Editing a nanobody against a Uma2 family endonuclease

The target, a Uma2 family endonuclease from unclassified Quinella: MATEIFRESYDDYEIIGGEKFMAPSADLWHNTVVINLISTIGVYAKERQLGFVFSDSLDVHFPDGNLFKPDFAFISAANSKIVIDNKHSTIHGVPDMVAEIFSRSTMKRDISVKKDIYERNGVKEYWMIDPWRESISVYLLRDGKFELDEIYFNYTDAELNDLTDAERAAVKFEVPVNVLDGFTVKIKNIFGWWLE

The starting nanobody: QVQLVESGGGLVQAGGSLTLSCVASGRTYRRYALGWFRQAPGKEREFVAAIPWTVENTNYADSVKGRFTISRDDAKNTVYLQMNSLKPEETAVYYCAATIPYTNIRGLDKYGYWGQGTQVTVSS

The site centred on target strands carrying Y139, L148, E150, I151 and F153. It also took in the helical lysines K108 and K115, the loop residues R133 and Y155, and an acidic stretch containing E159, D162 and E167.

All structures and binding changes here were computed, and none was measured. Numbering is sequential along each chain rather than by an antibody scheme. Every edit was made on the nanobody, starting from the best design so far, which I call the template.

Trial 1 was Y29P in CDR1. With it in place, the target was predicted to be engaged worse than by the template. Neither residue made steady contact, but the binder's Y32 stopped packing against target E167, so proline may have disturbed the loop. The edit was dropped.

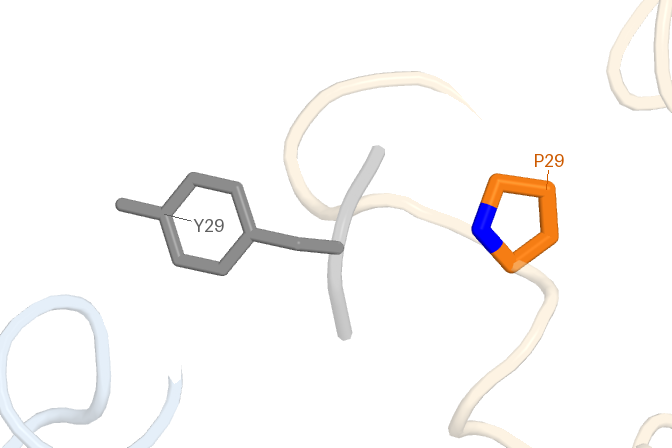
Y29P, with the old binder laid onto the new pose, the old side chain gray, the new one orange, and no target residue (blue in other close-ups) near enough to draw. The close-ups each come from a single predicted structure, whose polar contacts are dashed; only those that persist from model to model count as bonds in the text.

Trial 2 was N57E in CDR2. Of template and variant, the better predicted binder was the variant, by far. Asparagine had hydrogen bonded to target S137 and Y139 and touched I151. Glutamate kept the Y139 bond, lay against target Y139 and L148, and formed a salt bridge with K115. The pose also shifted, bringing the binder's P101 and Y102 onto target E150, so the gain probably went beyond charge pairing. This became the template.

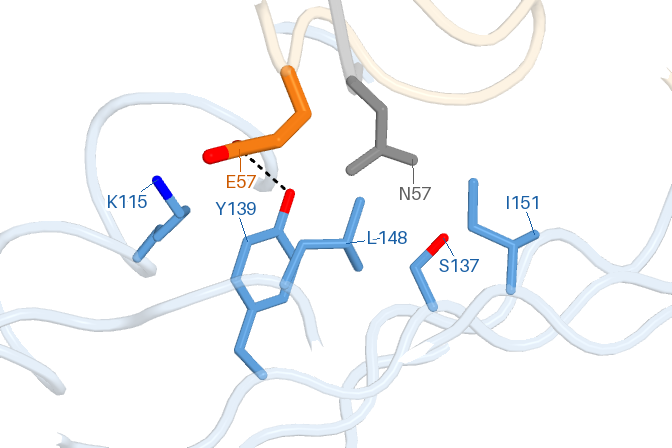
N57E with target K115, S137, Y139, L148 and I151.

Trial 3, V55L in CDR2, gave a variant expected to bind much less tightly than the template. Valine had only grazed the strands, whereas leucine pressed against target M128 and D130. However, the binder's P52 came off target I151 and its E57 off target L148, suggesting that the extra bulk displaced its neighbours. Valine stayed.

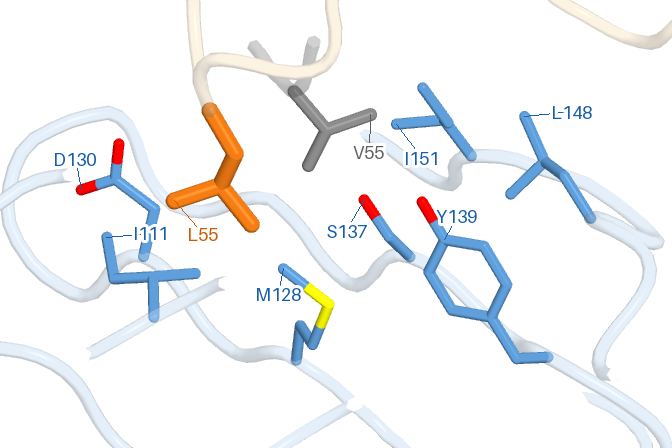
V55L among target residues including M128, D130, L148 and I151.

Trial 4 was G107E in CDR3, after which the modelled complex was more stable. Neither residue touched the target steadily, so direct contacts don't explain it. Elsewhere, the binder's T28 gained a hydrogen bond to target D162, and its V55 settled against target M128. G107E joined N57E in the template.

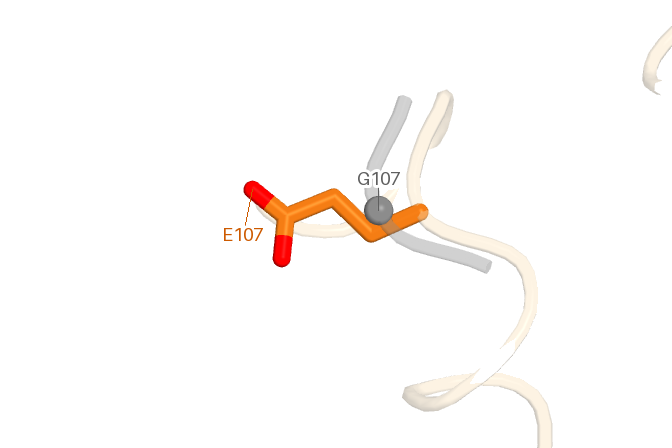
G107E, with no target residue near enough to draw.

Trial 5 put P101N into CDR3, and predicted engagement was far worse than with the template. Proline had rested on target E150 and A170. Asparagine held no contact, and the binder's neighbouring I100 lost target Y155 and V171. The ring probably supplied both a packing surface and a backbone restraint, and it was retained.

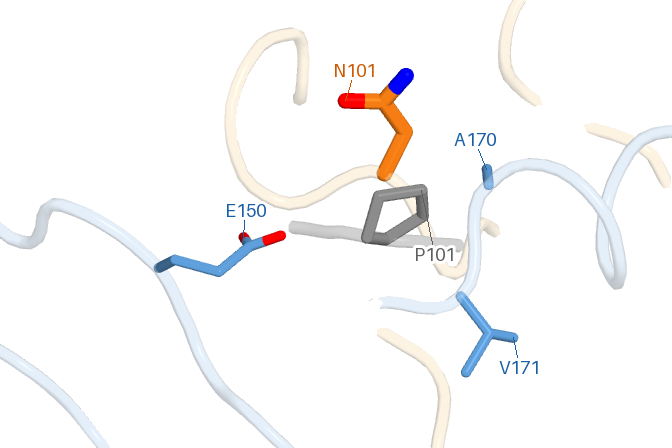
P101N with target E150, A170 and V171.

Trial 6 combined E57N, Y102F and I105P. Of the two designs, the template was much the better predicted binder, and it stayed. N57 regained target S137 and I151 but gave up K115 and L148. The binder's F102 still lay on target L148 and I151, with its backbone bond moving from E150 to I151. Position 105 had no steady contact either way. Undoing trial 2 plausibly hurt, though the edits weren't separated.

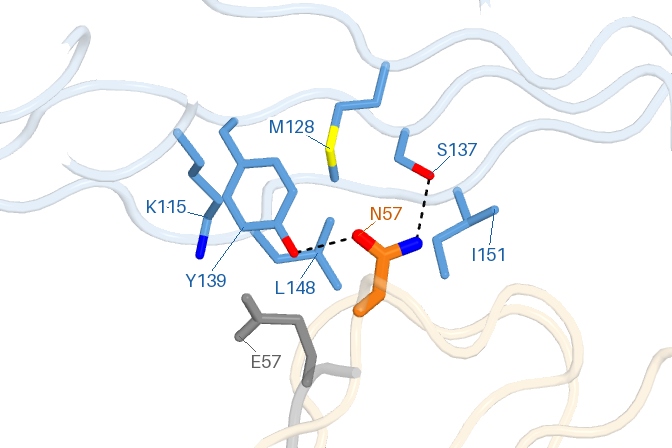
E57N with target K115, M128, S137, Y139, L148 and I151.

Trial 7's variant, P101M, was expected to bind less tightly than the template and was set aside. Methionine merely brushed target A166 and A170, losing proline's packing on E150. A flexible hydrophobic chain apparently couldn't replace the ring either.

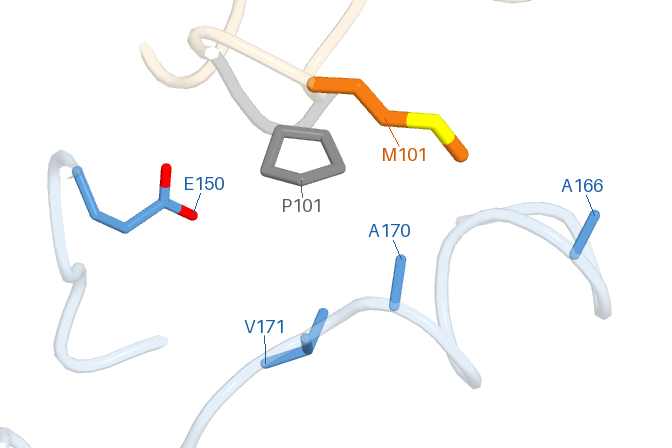
P101M with target E150, A166, A170 and V171.

Following Y102W in trial 8, the modelled complex was about equally stable. Like tyrosine, tryptophan covered target L148 and I151 and kept the backbone hydrogen bond to E150, although it didn't pack on E150. Either large aromatic seemed to suit this hydrophobic patch. The template kept tyrosine.

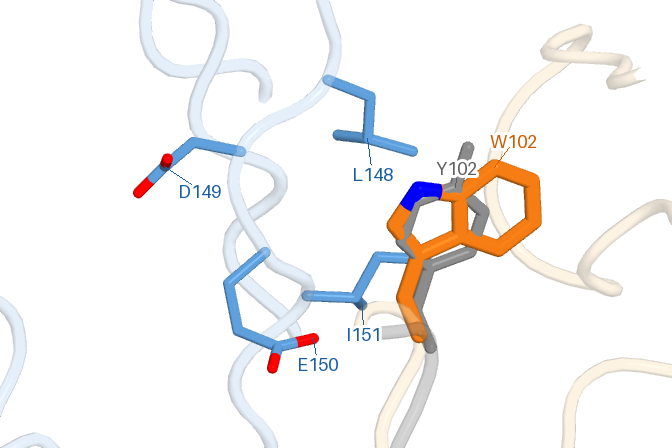
Y102W with target L148, D149, E150 and I151.

Trial 9 was Y113N in CDR3. With it, the target was predicted to be engaged about as well as by the template. Tyrosine had skimmed target D162, T164 and E167, while asparagine hydrogen bonded to E167. The binder's I100 lost target Y155 and V171, perhaps offsetting that bond. The edit wasn't kept.

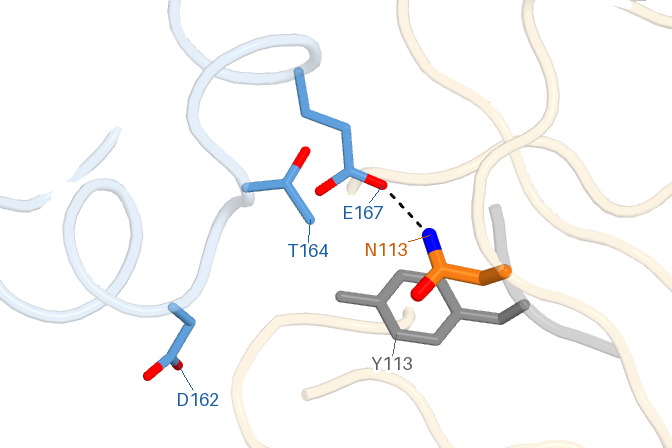
Y113N with target D162, T164 and E167.

Trial 10 combined R31I, I100V and Y102F. Between this variant and the template, the predictions strongly favored the template. Arginine had paired with target E159, bonded to the R133 backbone and lain across F153 and Y155; isoleucine hardly reached F153. The shorter V100 kept target E167 but lost Y155 and V171, and the binder's F102 had no steady contact in the shifted pose. No single edit could be blamed, and all were dropped.

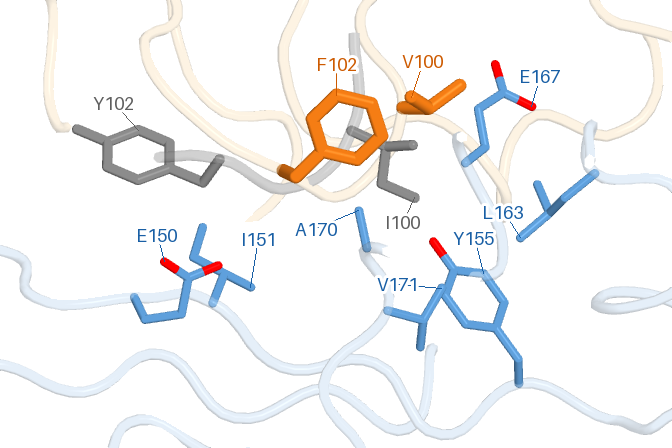
Y102F and I100V among target residues including E150, I151, Y155, E167 and V171.

Trial 11 made Y102T alone, and the variant was expected to bind far less tightly. Threonine lost tyrosine's hold on target L148, E150 and I151, and the pose moved. It was probably too small to cover the patch, and the template stood.

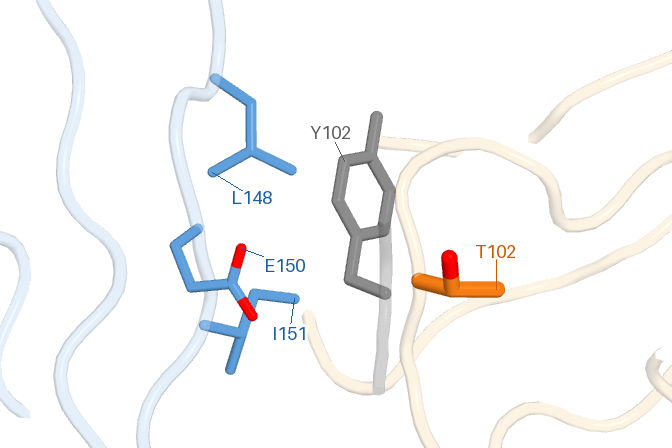
Y102T with target L148, E150 and I151.

Trial 12 was Y32P in CDR1, after which the computed complex was less stable. Tyrosine had leaned on target L163 and hydrogen bonded to E167. Proline, which has no donor for that bond, sat on target I151 and F153 instead. Neighbouring contacts changed too, suggesting a rearranged loop. Tyrosine stayed.

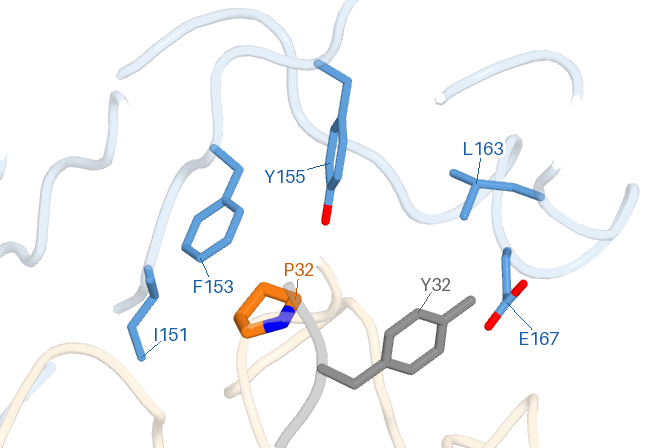
Y32P with target I151, F153, Y155, L163 and E167.

With Y102D in place for trial 13, predicted engagement was far worse than with the template. Aspartate made none of tyrosine's contacts with target L148, E150 and I151, and the pose shifted. As with threonine, size was the likely problem, possibly compounded by repulsion from target E150. It was discarded.

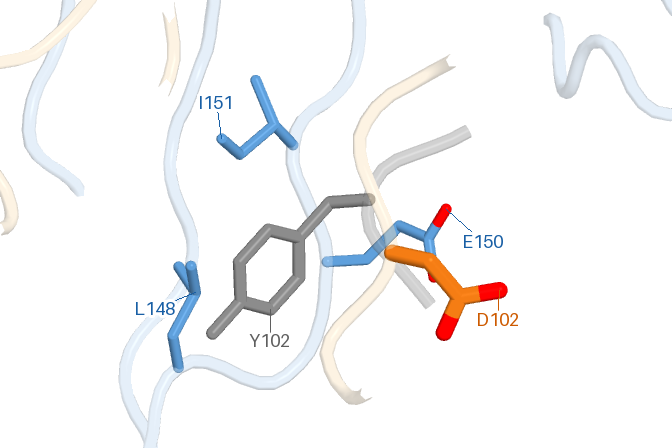
Y102D with target L148, E150 and I151.

Trial 14 combined T54V, E57T and Y102W. Of the two designs, the better predicted binder was the variant. T54 had touched only target F153, whereas the similarly sized but nonpolar valine also reached R133, S135 and I151. T57 gave up the salt bridge to target K115 but kept the Y139 bond and the packing on Y139 and L148. W102 behaved as in trial 8, and the binder's D74 lost its salt bridge to target R133. Since Y102W alone had been neutral, the CDR2 edits probably contributed, though neither was isolated. All three entered the template.

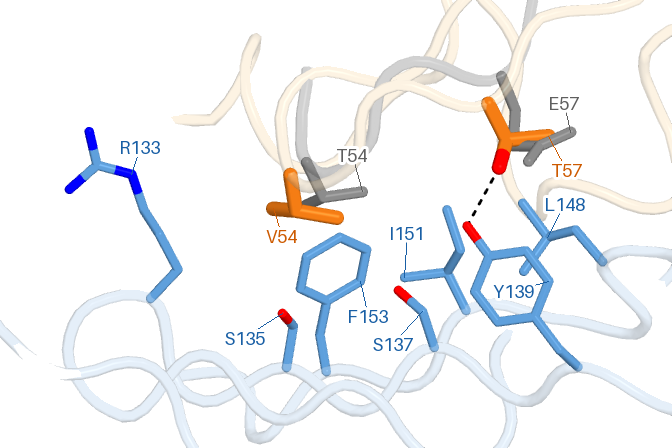
T54V and E57T with target R133, S135, S137, Y139, L148, I151 and F153.

Trial 15's variant, carrying Y32K, E56R and T103M, was expected to bind less tightly than the template. K32 formed a salt bridge with target E167 but lacked tyrosine's packing on L163 and E167. The charge reversal at 56 removed a salt bridge to target K108, and M103 only grazed target E150, where threonine had hydrogen bonded. Any of these losses could have mattered, and none of the edits was kept.

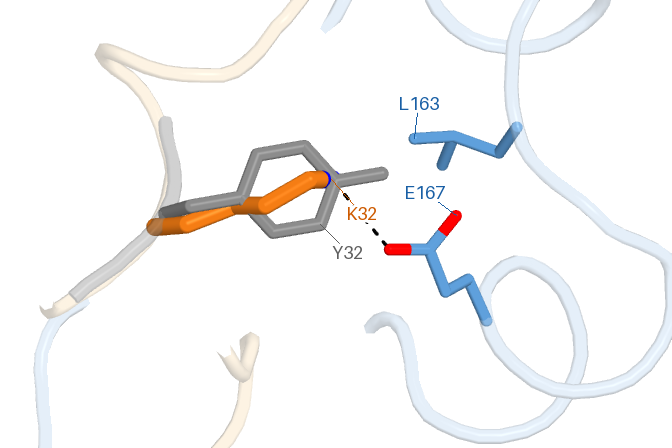
Y32K with target L163 and E167.

Following R31K, Y32V and Y113R in trial 16, the modelled complex was less stable. K31 preserved arginine's contacts, including the salt bridge to target E159, and added others. R113 paired with target E167, which tyrosine had only skimmed. V32, however, lost target L163 and E167, making it the likeliest cause, though an unproven one. The template was unchanged.

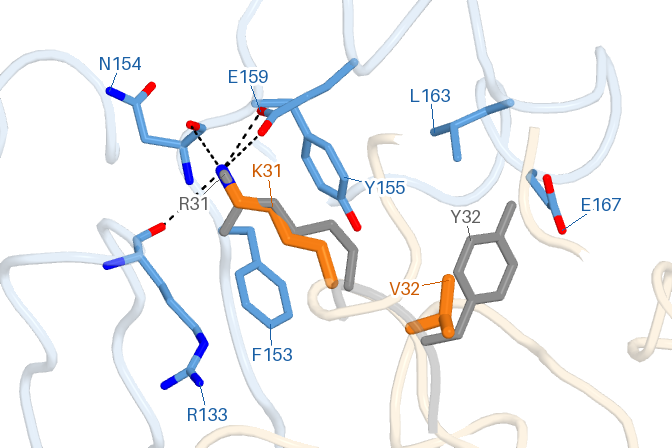
R31K and Y32V with target R133, F153, N154, Y155, E159, L163 and E167.

Trial 17 was T57I, and the target was predicted to be engaged worse than by the template. Isoleucine kept target L148 but lost both the packing and the hydrogen bond to Y139, and the binder's E56 lost target K108. A polar group seemed to matter here, and threonine stayed.

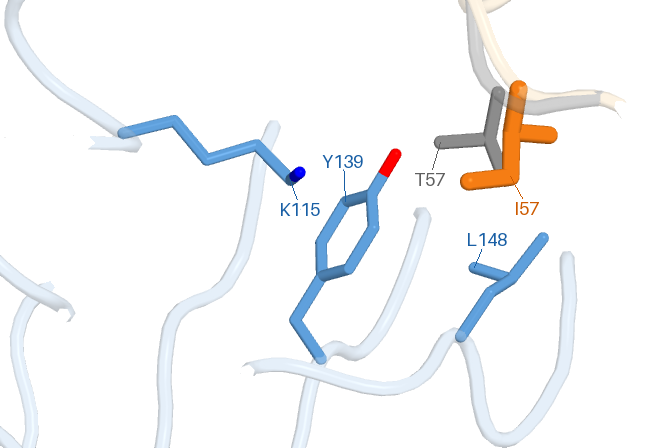
T57I with target K115, Y139 and L148.

Trial 18 was Y113L, and neither variant nor template was clearly the better predicted binder. Leucine, like tyrosine, only brushed target E167, consistent with a position on the rim of the interface. The template was retained.

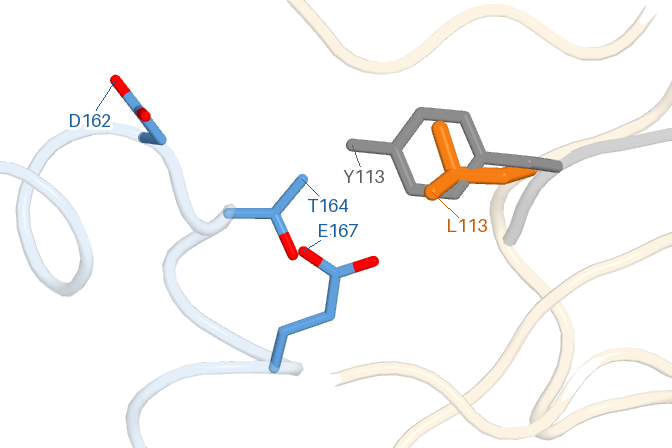
Y113L with target D162, T164 and E167.

The best design overall came from trial 14 and differed from the start by T54V, N57T, Y102W and G107E. It was predicted to bind far better than the starting nanobody, with a confidently modelled interface.

Its sequence: QVQLVESGGGLVQAGGSLTLSCVASGRTYRRYALGWFRQAPGKEREFVAAIPWVVETTNYADSVKGRFTISRDDAKNTVYLQMNSLKPEETAVYYCAATIPWTNIRELDKYGYWGQGTQVTVSS

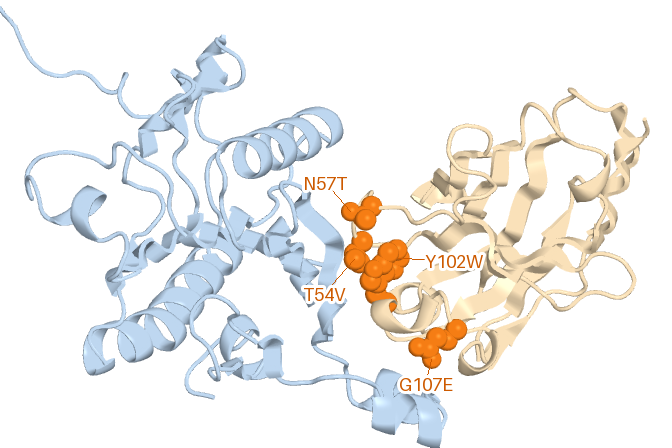
The final complex, with the target pale blue, the binder pale orange and the side chains that differ from the start as orange spheres.

On the target's strands, the predictions favored tyrosine or tryptophan at binder position 102, covering target L148 and I151, with proline at 101. Position 57 did best with a side chain that both hydrogen bonded to target Y139 and reached L148, as glutamate and threonine did. Compact valines suited 54 and 55, although V54 arrived with other edits. Glutamate at 107 helped without steady contact.

Toward the target's acidic stretch, the favored designs kept tyrosine at 32 against target L163 and E167, a long positive side chain at 31 for target E159, and isoleucine at 100 against target Y155 and V171. The evidence for 31 and 100 came only from combined edits, while 113 tolerated substitution.

The predictions argued against small polar residues at 102, replacing P101, leucine at 55, isoleucine at 57, and proline at 29 or 32. They generally favored preserving the existing packing over trading it for new salt bridges or hydrogen bonds.